Engineer: What part of the target does the binder cover?

Analyst: A mostly helical patch on Speckle-type POZ protein-like A from Caerostris extrusa, where methionines, leucines and tyrosines lie alongside a few charged side chains.

Engineer: The target sequence is: MEVPILRAMLHHTYTGTIESLNIESAGDLLVAADKYQLEDLKRVCCNFLKKNVAVKNVLSILNLGHLHDQDLKEHAMNCICRTCDRFADLEETHEWKTMKEEMPHLAMDVLASLVKSK

The starting design, a 92-residue minibinder, is: GEEEREEAEEDIVRLIIRLAKLIRILTRLQRGDHDHDDDDARALLDAFEALFRELARVFPEKRVSEEFEDLDVEVYREFMRLRRAREAVIAR

Computed backbone of the complex, before any changes:
């Protein structure tokens, strides 16, 4: 675990707040918050990620949700389905190709959700 | 092995987080920010002292090297912070 993540966990524990997040730090902090069962911090990270979902990051956020938080997973899945005309762009990304190879069940969930969204 | 070291680090981090939560609560009680039963406050102090003794048992003050990984140094600094906070709570 990285030192900045430990500091953020302790800061939130002492104050109930987080000073700043970006997509990368919120994802890393979510993994730590889930590991150490810090539910309030986990909610803060998930809410930040949900508010900042974009085409560029949606597959990474989906993977975080799949591993760590069902509500985040469902949110990211819904974002993919709402922008399904952009899915051709997602298919060409390294993240999609990696997901198909390493997490084929999750990739199948994405495709199934796209079919149902029609 | 590496798995045993990782588990020990996780245990230390868990203890530090639990102690930090208790310090926050005890500090607020000391300030009179909440209506609390005196028995509840004593139980929280007892829990803090038990966890602090466990942390002190597994994390010797003299073993931290600045050449260790950054995480080990940060854990040691937080241990020293909690030690000072405990002394302040007990003195009151």

How much is known about their interaction?

Analyst: All structures and outcomes here are computed, and no experiment backs them. The starting design cannot be placed on the target with confidence.

Engineer: Compare the binder mutant I17->V + Y76->M with the start. Which is predicted to bind more tightly?

Analyst: The starting design. The mutations shorten a side chain in helix 1 and remove an aromatic ring from helix 3. Neither design docks reliably, so contacts cannot explain the loss.

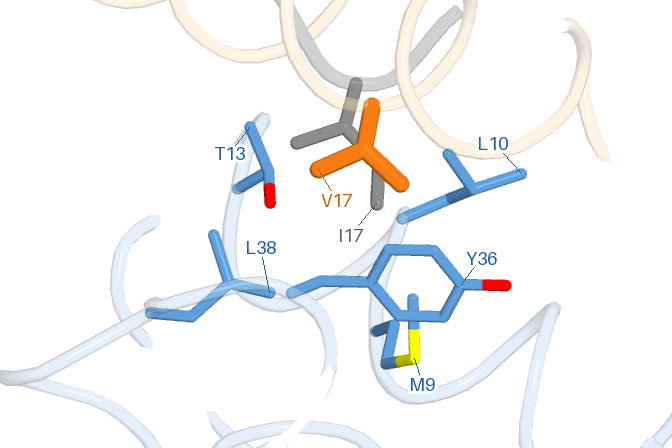
Binder I17->V near target M9, L10, T13, Y36 and L38, with the old side chain gray, the new one orange and target residues blue. Here and below, any dashes link polar atoms that lie close in one sampled model; the description keeps to bonds found in a majority of the models.

Engineer: Evaluate T27->R: better, worse or equivalent?

Analyst: A worse binder, by prediction. A small polar residue in helix 1 becomes long and positively charged, but with both placements uncertain, the cause is unclear.

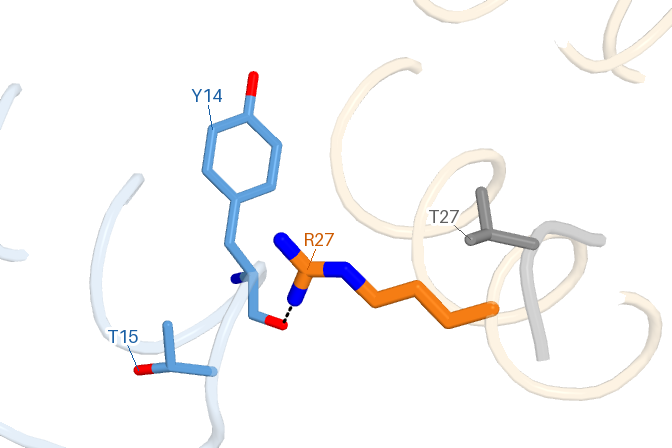
Binder T27->R with target Y14 and T15.

Engineer: Does F52->V weaken the interaction?

Analyst: No, the predicted interaction is essentially unaffected. Helix 2 loses an aromatic ring and the binding mode remains unresolved, so the starting design stays.

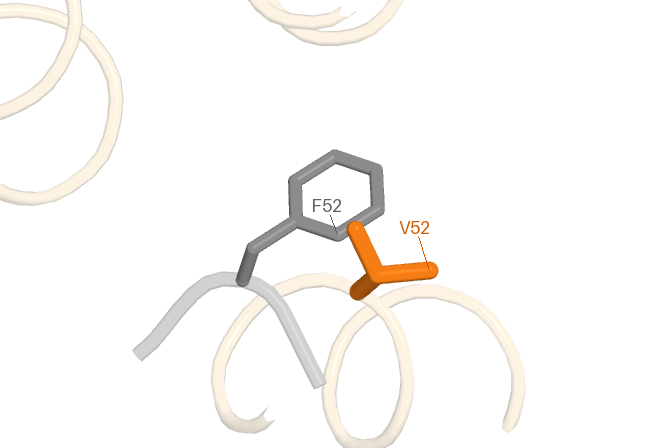
Binder F52->V, with no target residue close enough to draw.

Engineer: Which should bind more tightly, I23->V or the start?

Analyst: The mutant is predicted to, and it becomes the best design so far. The binder now has a defined placement, with V23 in helix 1 resting against target Y14. Valine is one carbon smaller than isoleucine, which may let the helix settle against the ring.

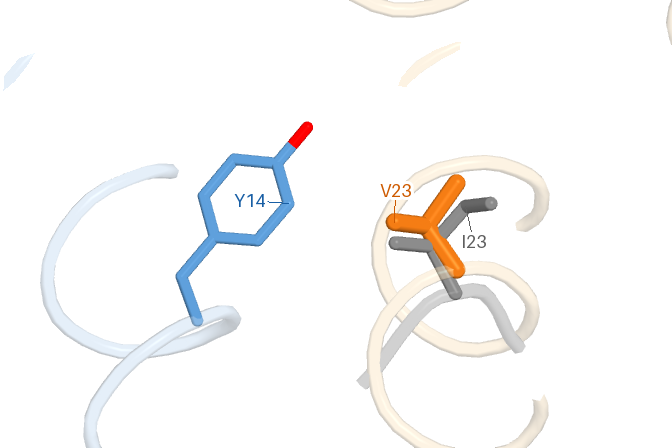
Binder I23->V with target Y14.

Engineer: With V23 kept, is V13->A better, worse or equivalent?

Analyst: Far worse in the prediction. Binder V13, in helix 1, lies against target M1 and Y36, and with alanine the placement becomes uncertain. A lone methyl group probably leaves too much of that hydrophobic space empty.

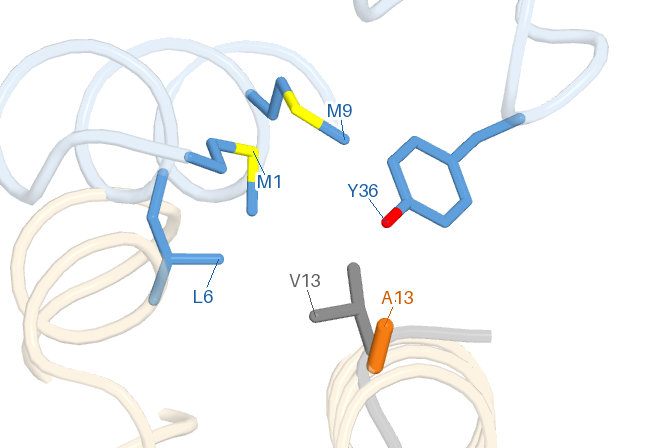
Binder V13->A, laid onto the earlier design's pose, with target M1, L6, M9 and Y36.

Engineer: Does V13->T weaken the interaction?

Analyst: Yes, it greatly weakens the modelled interaction, and the binder no longer docks reliably. Threonine has nearly valine's shape, with a hydroxyl replacing a methyl. That suggests the space by target M1 and Y36 needs nonpolar character as well as bulk.

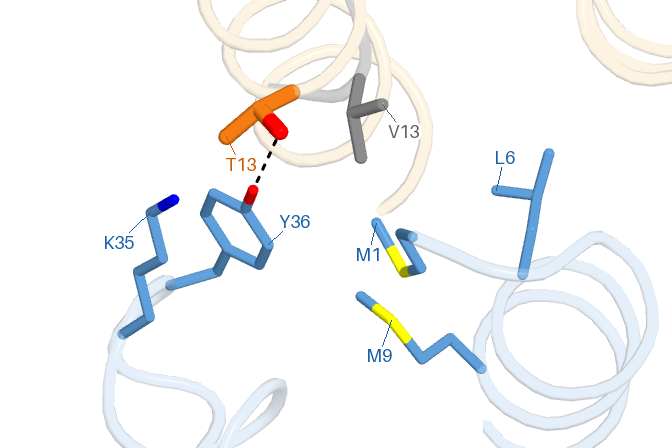
Binder V13->T with target M1, L6, M9, K35 and Y36.

Engineer: Compare V13->I with the best design so far. Which binds more tightly?

Analyst: The mutant, by prediction, so I13 is carried forward. It meets target M1 and Y36 just as valine does. Its extra carbon plausibly fills the same space more completely without adding polarity.

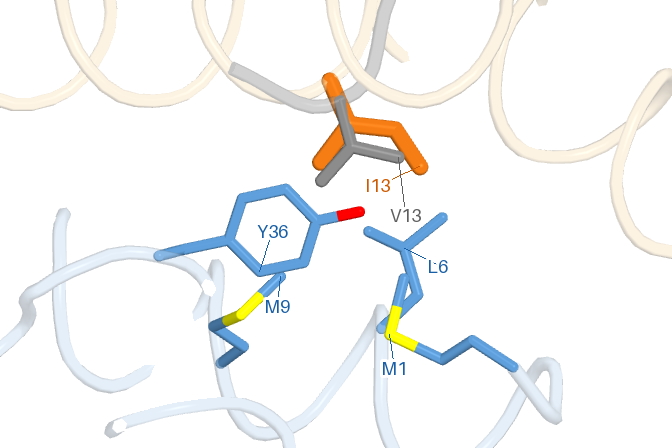
Binder V13->I with target M1, L6, M9 and Y36.

Engineer: Evaluate T27->R on this design: better, worse or equivalent?

Analyst: A far worse predicted binder. Binder T27 has no consistent contact with the target, yet arginine leaves the placement unresolved. Its bulk may be hard to accommodate, which would fit its earlier loss too, but no contact demonstrates that.

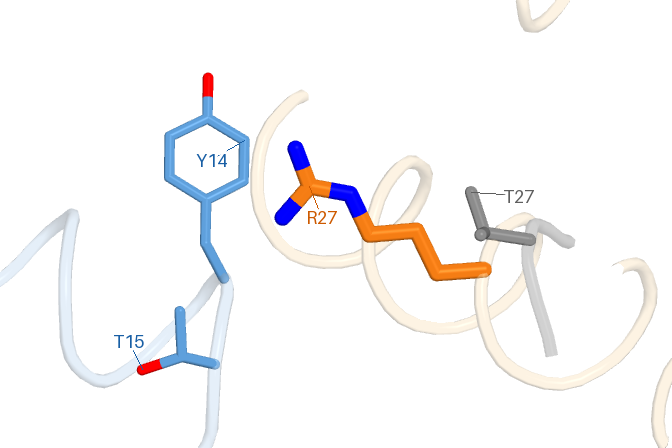
Binder T27->R with target Y14 and T15.

Engineer: Does L82->W weaken the interaction?

Analyst: Yes, the predicted interaction is much weaker. Binder L82, in helix 3, only grazes target Y14, and the tryptophan mutant has no dependable placement. A light contact need not mean spare room, and the large, rigid indole may crowd the tyrosine.

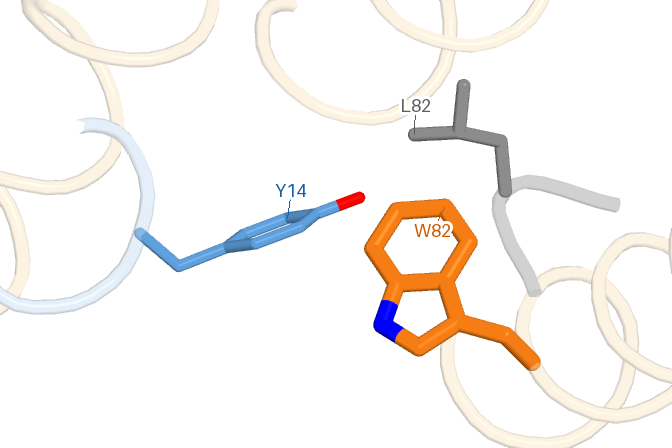
Binder L82->W, laid onto the earlier design's pose, with target Y14.

Engineer: Which binds more tightly, A20->I or the best design so far?

Analyst: The best design so far, by a wide predicted margin. Binder A20, in helix 1, nestles against target T13 and Y14, whereas isoleucine makes the docking uncertain. Alanine lets helices approach closely, and a larger, branched side chain probably holds them apart.

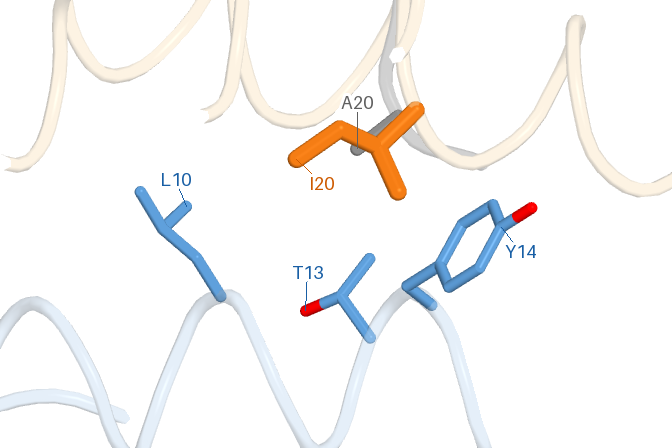
Binder A20->I with target L10, T13 and Y14.

Engineer: How does I16->L + R24->G fare: better, worse or equivalent?

Analyst: Far worse, as computed. In helix 1, L16 keeps isoleucine's contact with target L10, but G24 only brushes target Y14, which arginine lay against. Binder I13 gains target L6, while in helix 3, E74 loses target L6 and R7, and R81 loses target Y14. Glycine removes a side chain and can destabilize a helix, but either mutation could be behind this rearrangement.

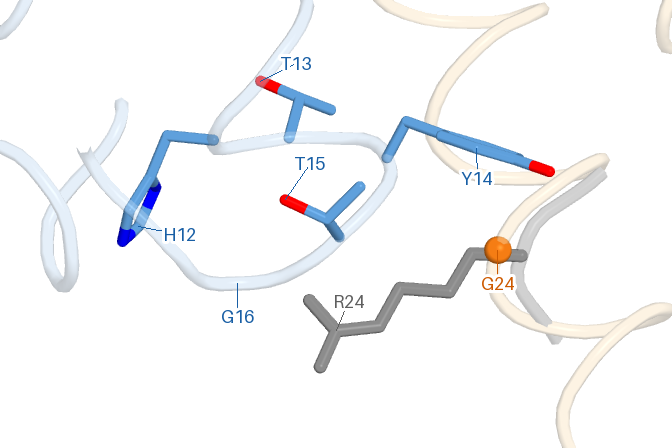
Binder R24->G with target H12, T13, Y14, T15 and G16.

Engineer: Does T27->R + F52->V weaken the interaction?

Analyst: Yes, severely in the prediction. Neither original residue touches the target consistently, and the mutant cannot be placed reliably, so contacts offer no explanation. T27->R alone is already very damaging to this design and could account for the loss.

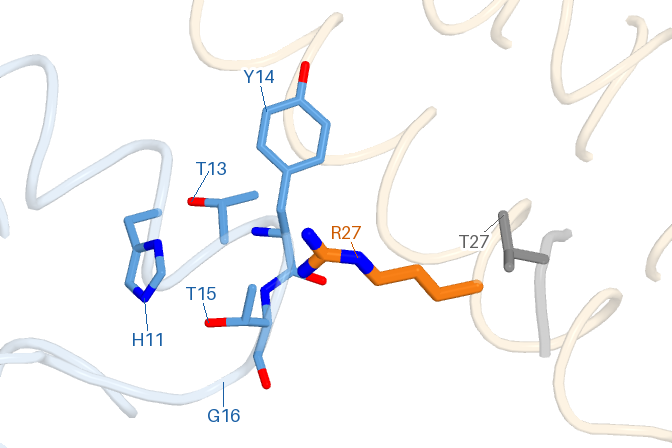
Binder T27->R, laid onto the earlier design's pose, with target H11, T13, Y14, T15 and G16.

Engineer: Compare F59->M with the best design so far. Which binds more tightly?

Analyst: The mutant is expected to, and M59 joins I13 and V23. This binder position is in a loop, where neither the rigid ring nor the flexible methionine makes a lasting target contact. Its contacts do not explain the gain.

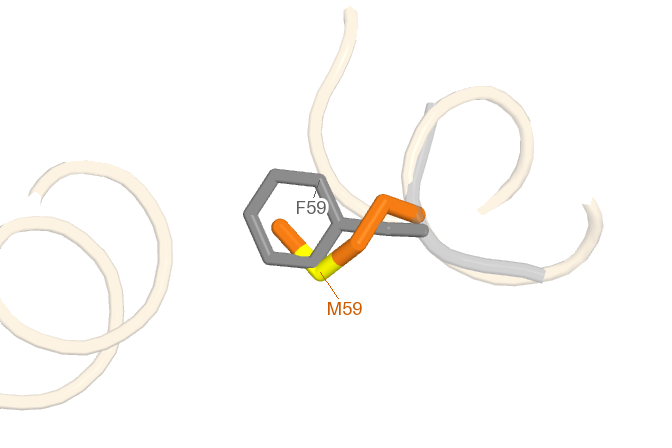
Binder F59->M, with no target residue close enough to draw.

Engineer: Evaluate E54->K: better, worse or equivalent?

Analyst: Equivalent in the prediction, so E54 stays. Neither side chain at this helix 2 position engages the target steadily, which may be why reversing the charge matters so little.

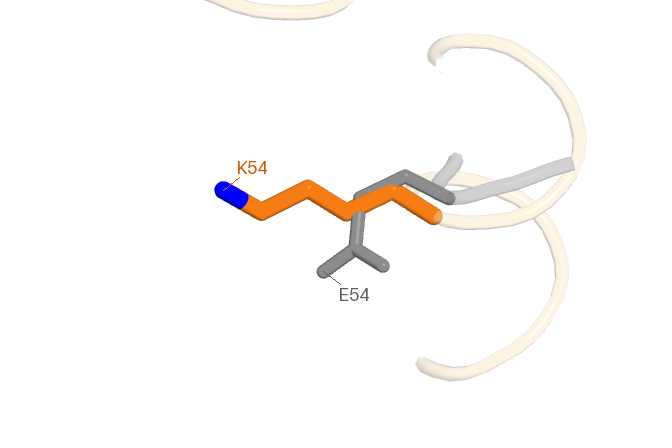
Binder E54->K, with no target residue near enough to show.

Engineer: Does I13->V weaken the interaction with M59 present?

Analyst: Yes, predicted binding weakens, and I13 stays. Here binder I13 contacts target Y36, while valine meets both M1 and Y36. Touching more residues is no guarantee of a better fit, and the result again suggests that isoleucine's extra nonpolar volume helps.

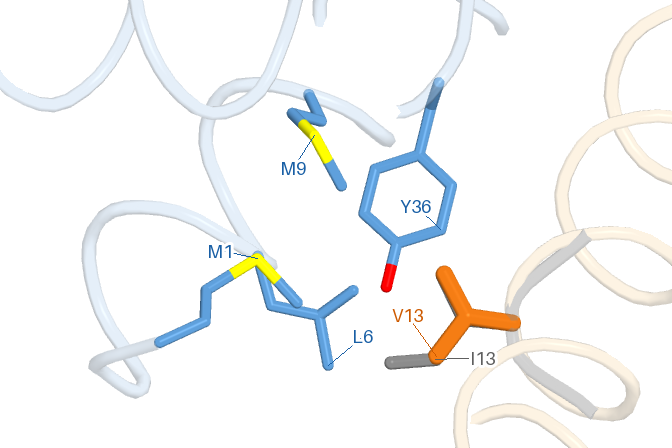
Binder I13->V with target M1, L6, M9 and Y36.

Engineer: Which binds more tightly, I17->V + R24->G or the best design so far?

Analyst: The best design so far, according to the prediction. Binder I17 reaches target M9, Y36 and L38, whereas the shorter valine retains only L38. Glycine also gives up the contact between binder R24 and target Y14. Both losses plausibly matter, but their effects cannot be separated.

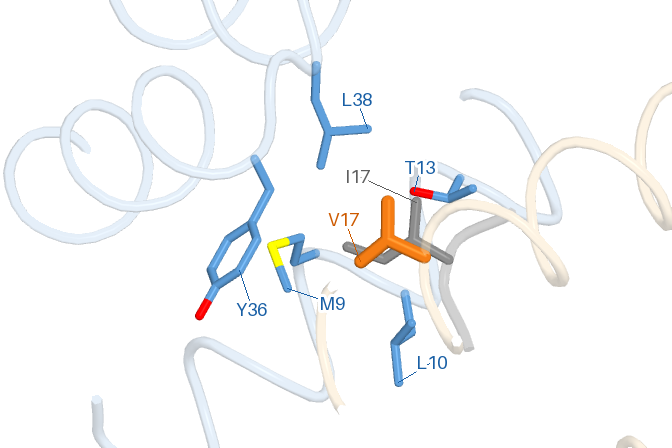
Binder I17->V with target M9, L10, T13, Y36 and L38.

Engineer: Evaluate L71->M + E78->Q: better, worse or equivalent?

Analyst: A better predicted binder, and both helix 3 mutations are kept. Binder L71 touches target L6, while the longer methionine also reaches E2 and V3. Binder Q78 stays against target L10 but loses glutamate's packing and hydrogen bond with target Y14. Elsewhere, binder L82 settles against target Y14 and binder K21 leaves target T13. Methionine's reach may outweigh the losses, though neither mutation is seen alone.

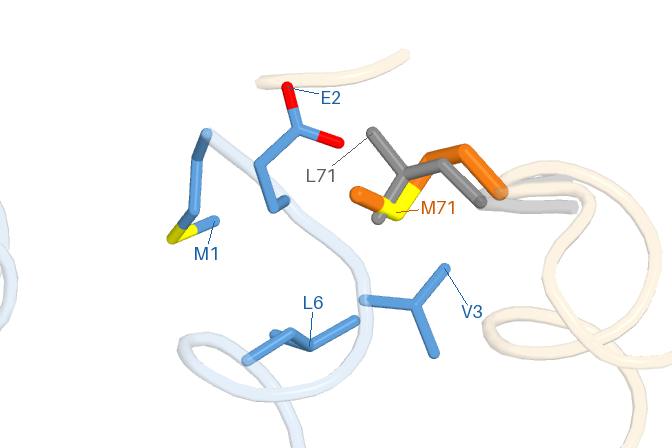
Binder L71->M with target M1, E2, V3 and L6.

Engineer: Which design is best overall?

Analyst: The one carrying V13->I + I23->V + F59->M + L71->M + E78->Q. It is predicted to bind far better than the start, with a confidently modelled interface.

Its sequence is: GEEEREEAEEDIIRLIIRLAKLVRILTRLQRGDHDHDDDDARALLDAFEALFRELARVMPEKRVSEEFEDMDVEVYRQFMRLRRAREAVIAR

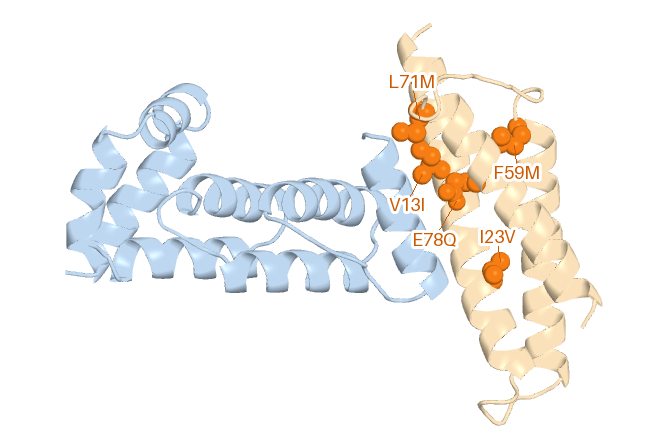
The whole final complex, with the target pale blue, the binder pale orange and side chains that differ from the start as orange spheres.

Engineer: What does this target want from a binder?

Analyst: The predictions favor a closely fitted, largely nonpolar face built from helices 1 and 3. On helix 1, binder I13, R14 and I17 cover target Y36, I17 also meets target M9, and I16 meets target L10. On helix 3, binder M71 spans target E2, V3 and L6, and Q78 lies against target L10, although these two mutations are supported only as a pair. Target Y14 is surrounded by binder A20, V23, R24, R81 and L82. Salt bridges join binder E10 to target K35 and binder E74 to target R7, though no mutant isolates their value.

The preferred size depends on the site. Binder position 13 favors hydrophobic bulk, with isoleucine ahead of valine, and alanine and threonine far behind. Around target Y14, the predictions favor restraint: alanine over isoleucine at binder position 20, valine over isoleucine at 23, and leucine over tryptophan at 82. They also prefer methionine at loop position 59, for reasons the contacts leave open. They argue against arginine at 27, and against glycine at 24 combined with either leucine at 16 or valine at 17.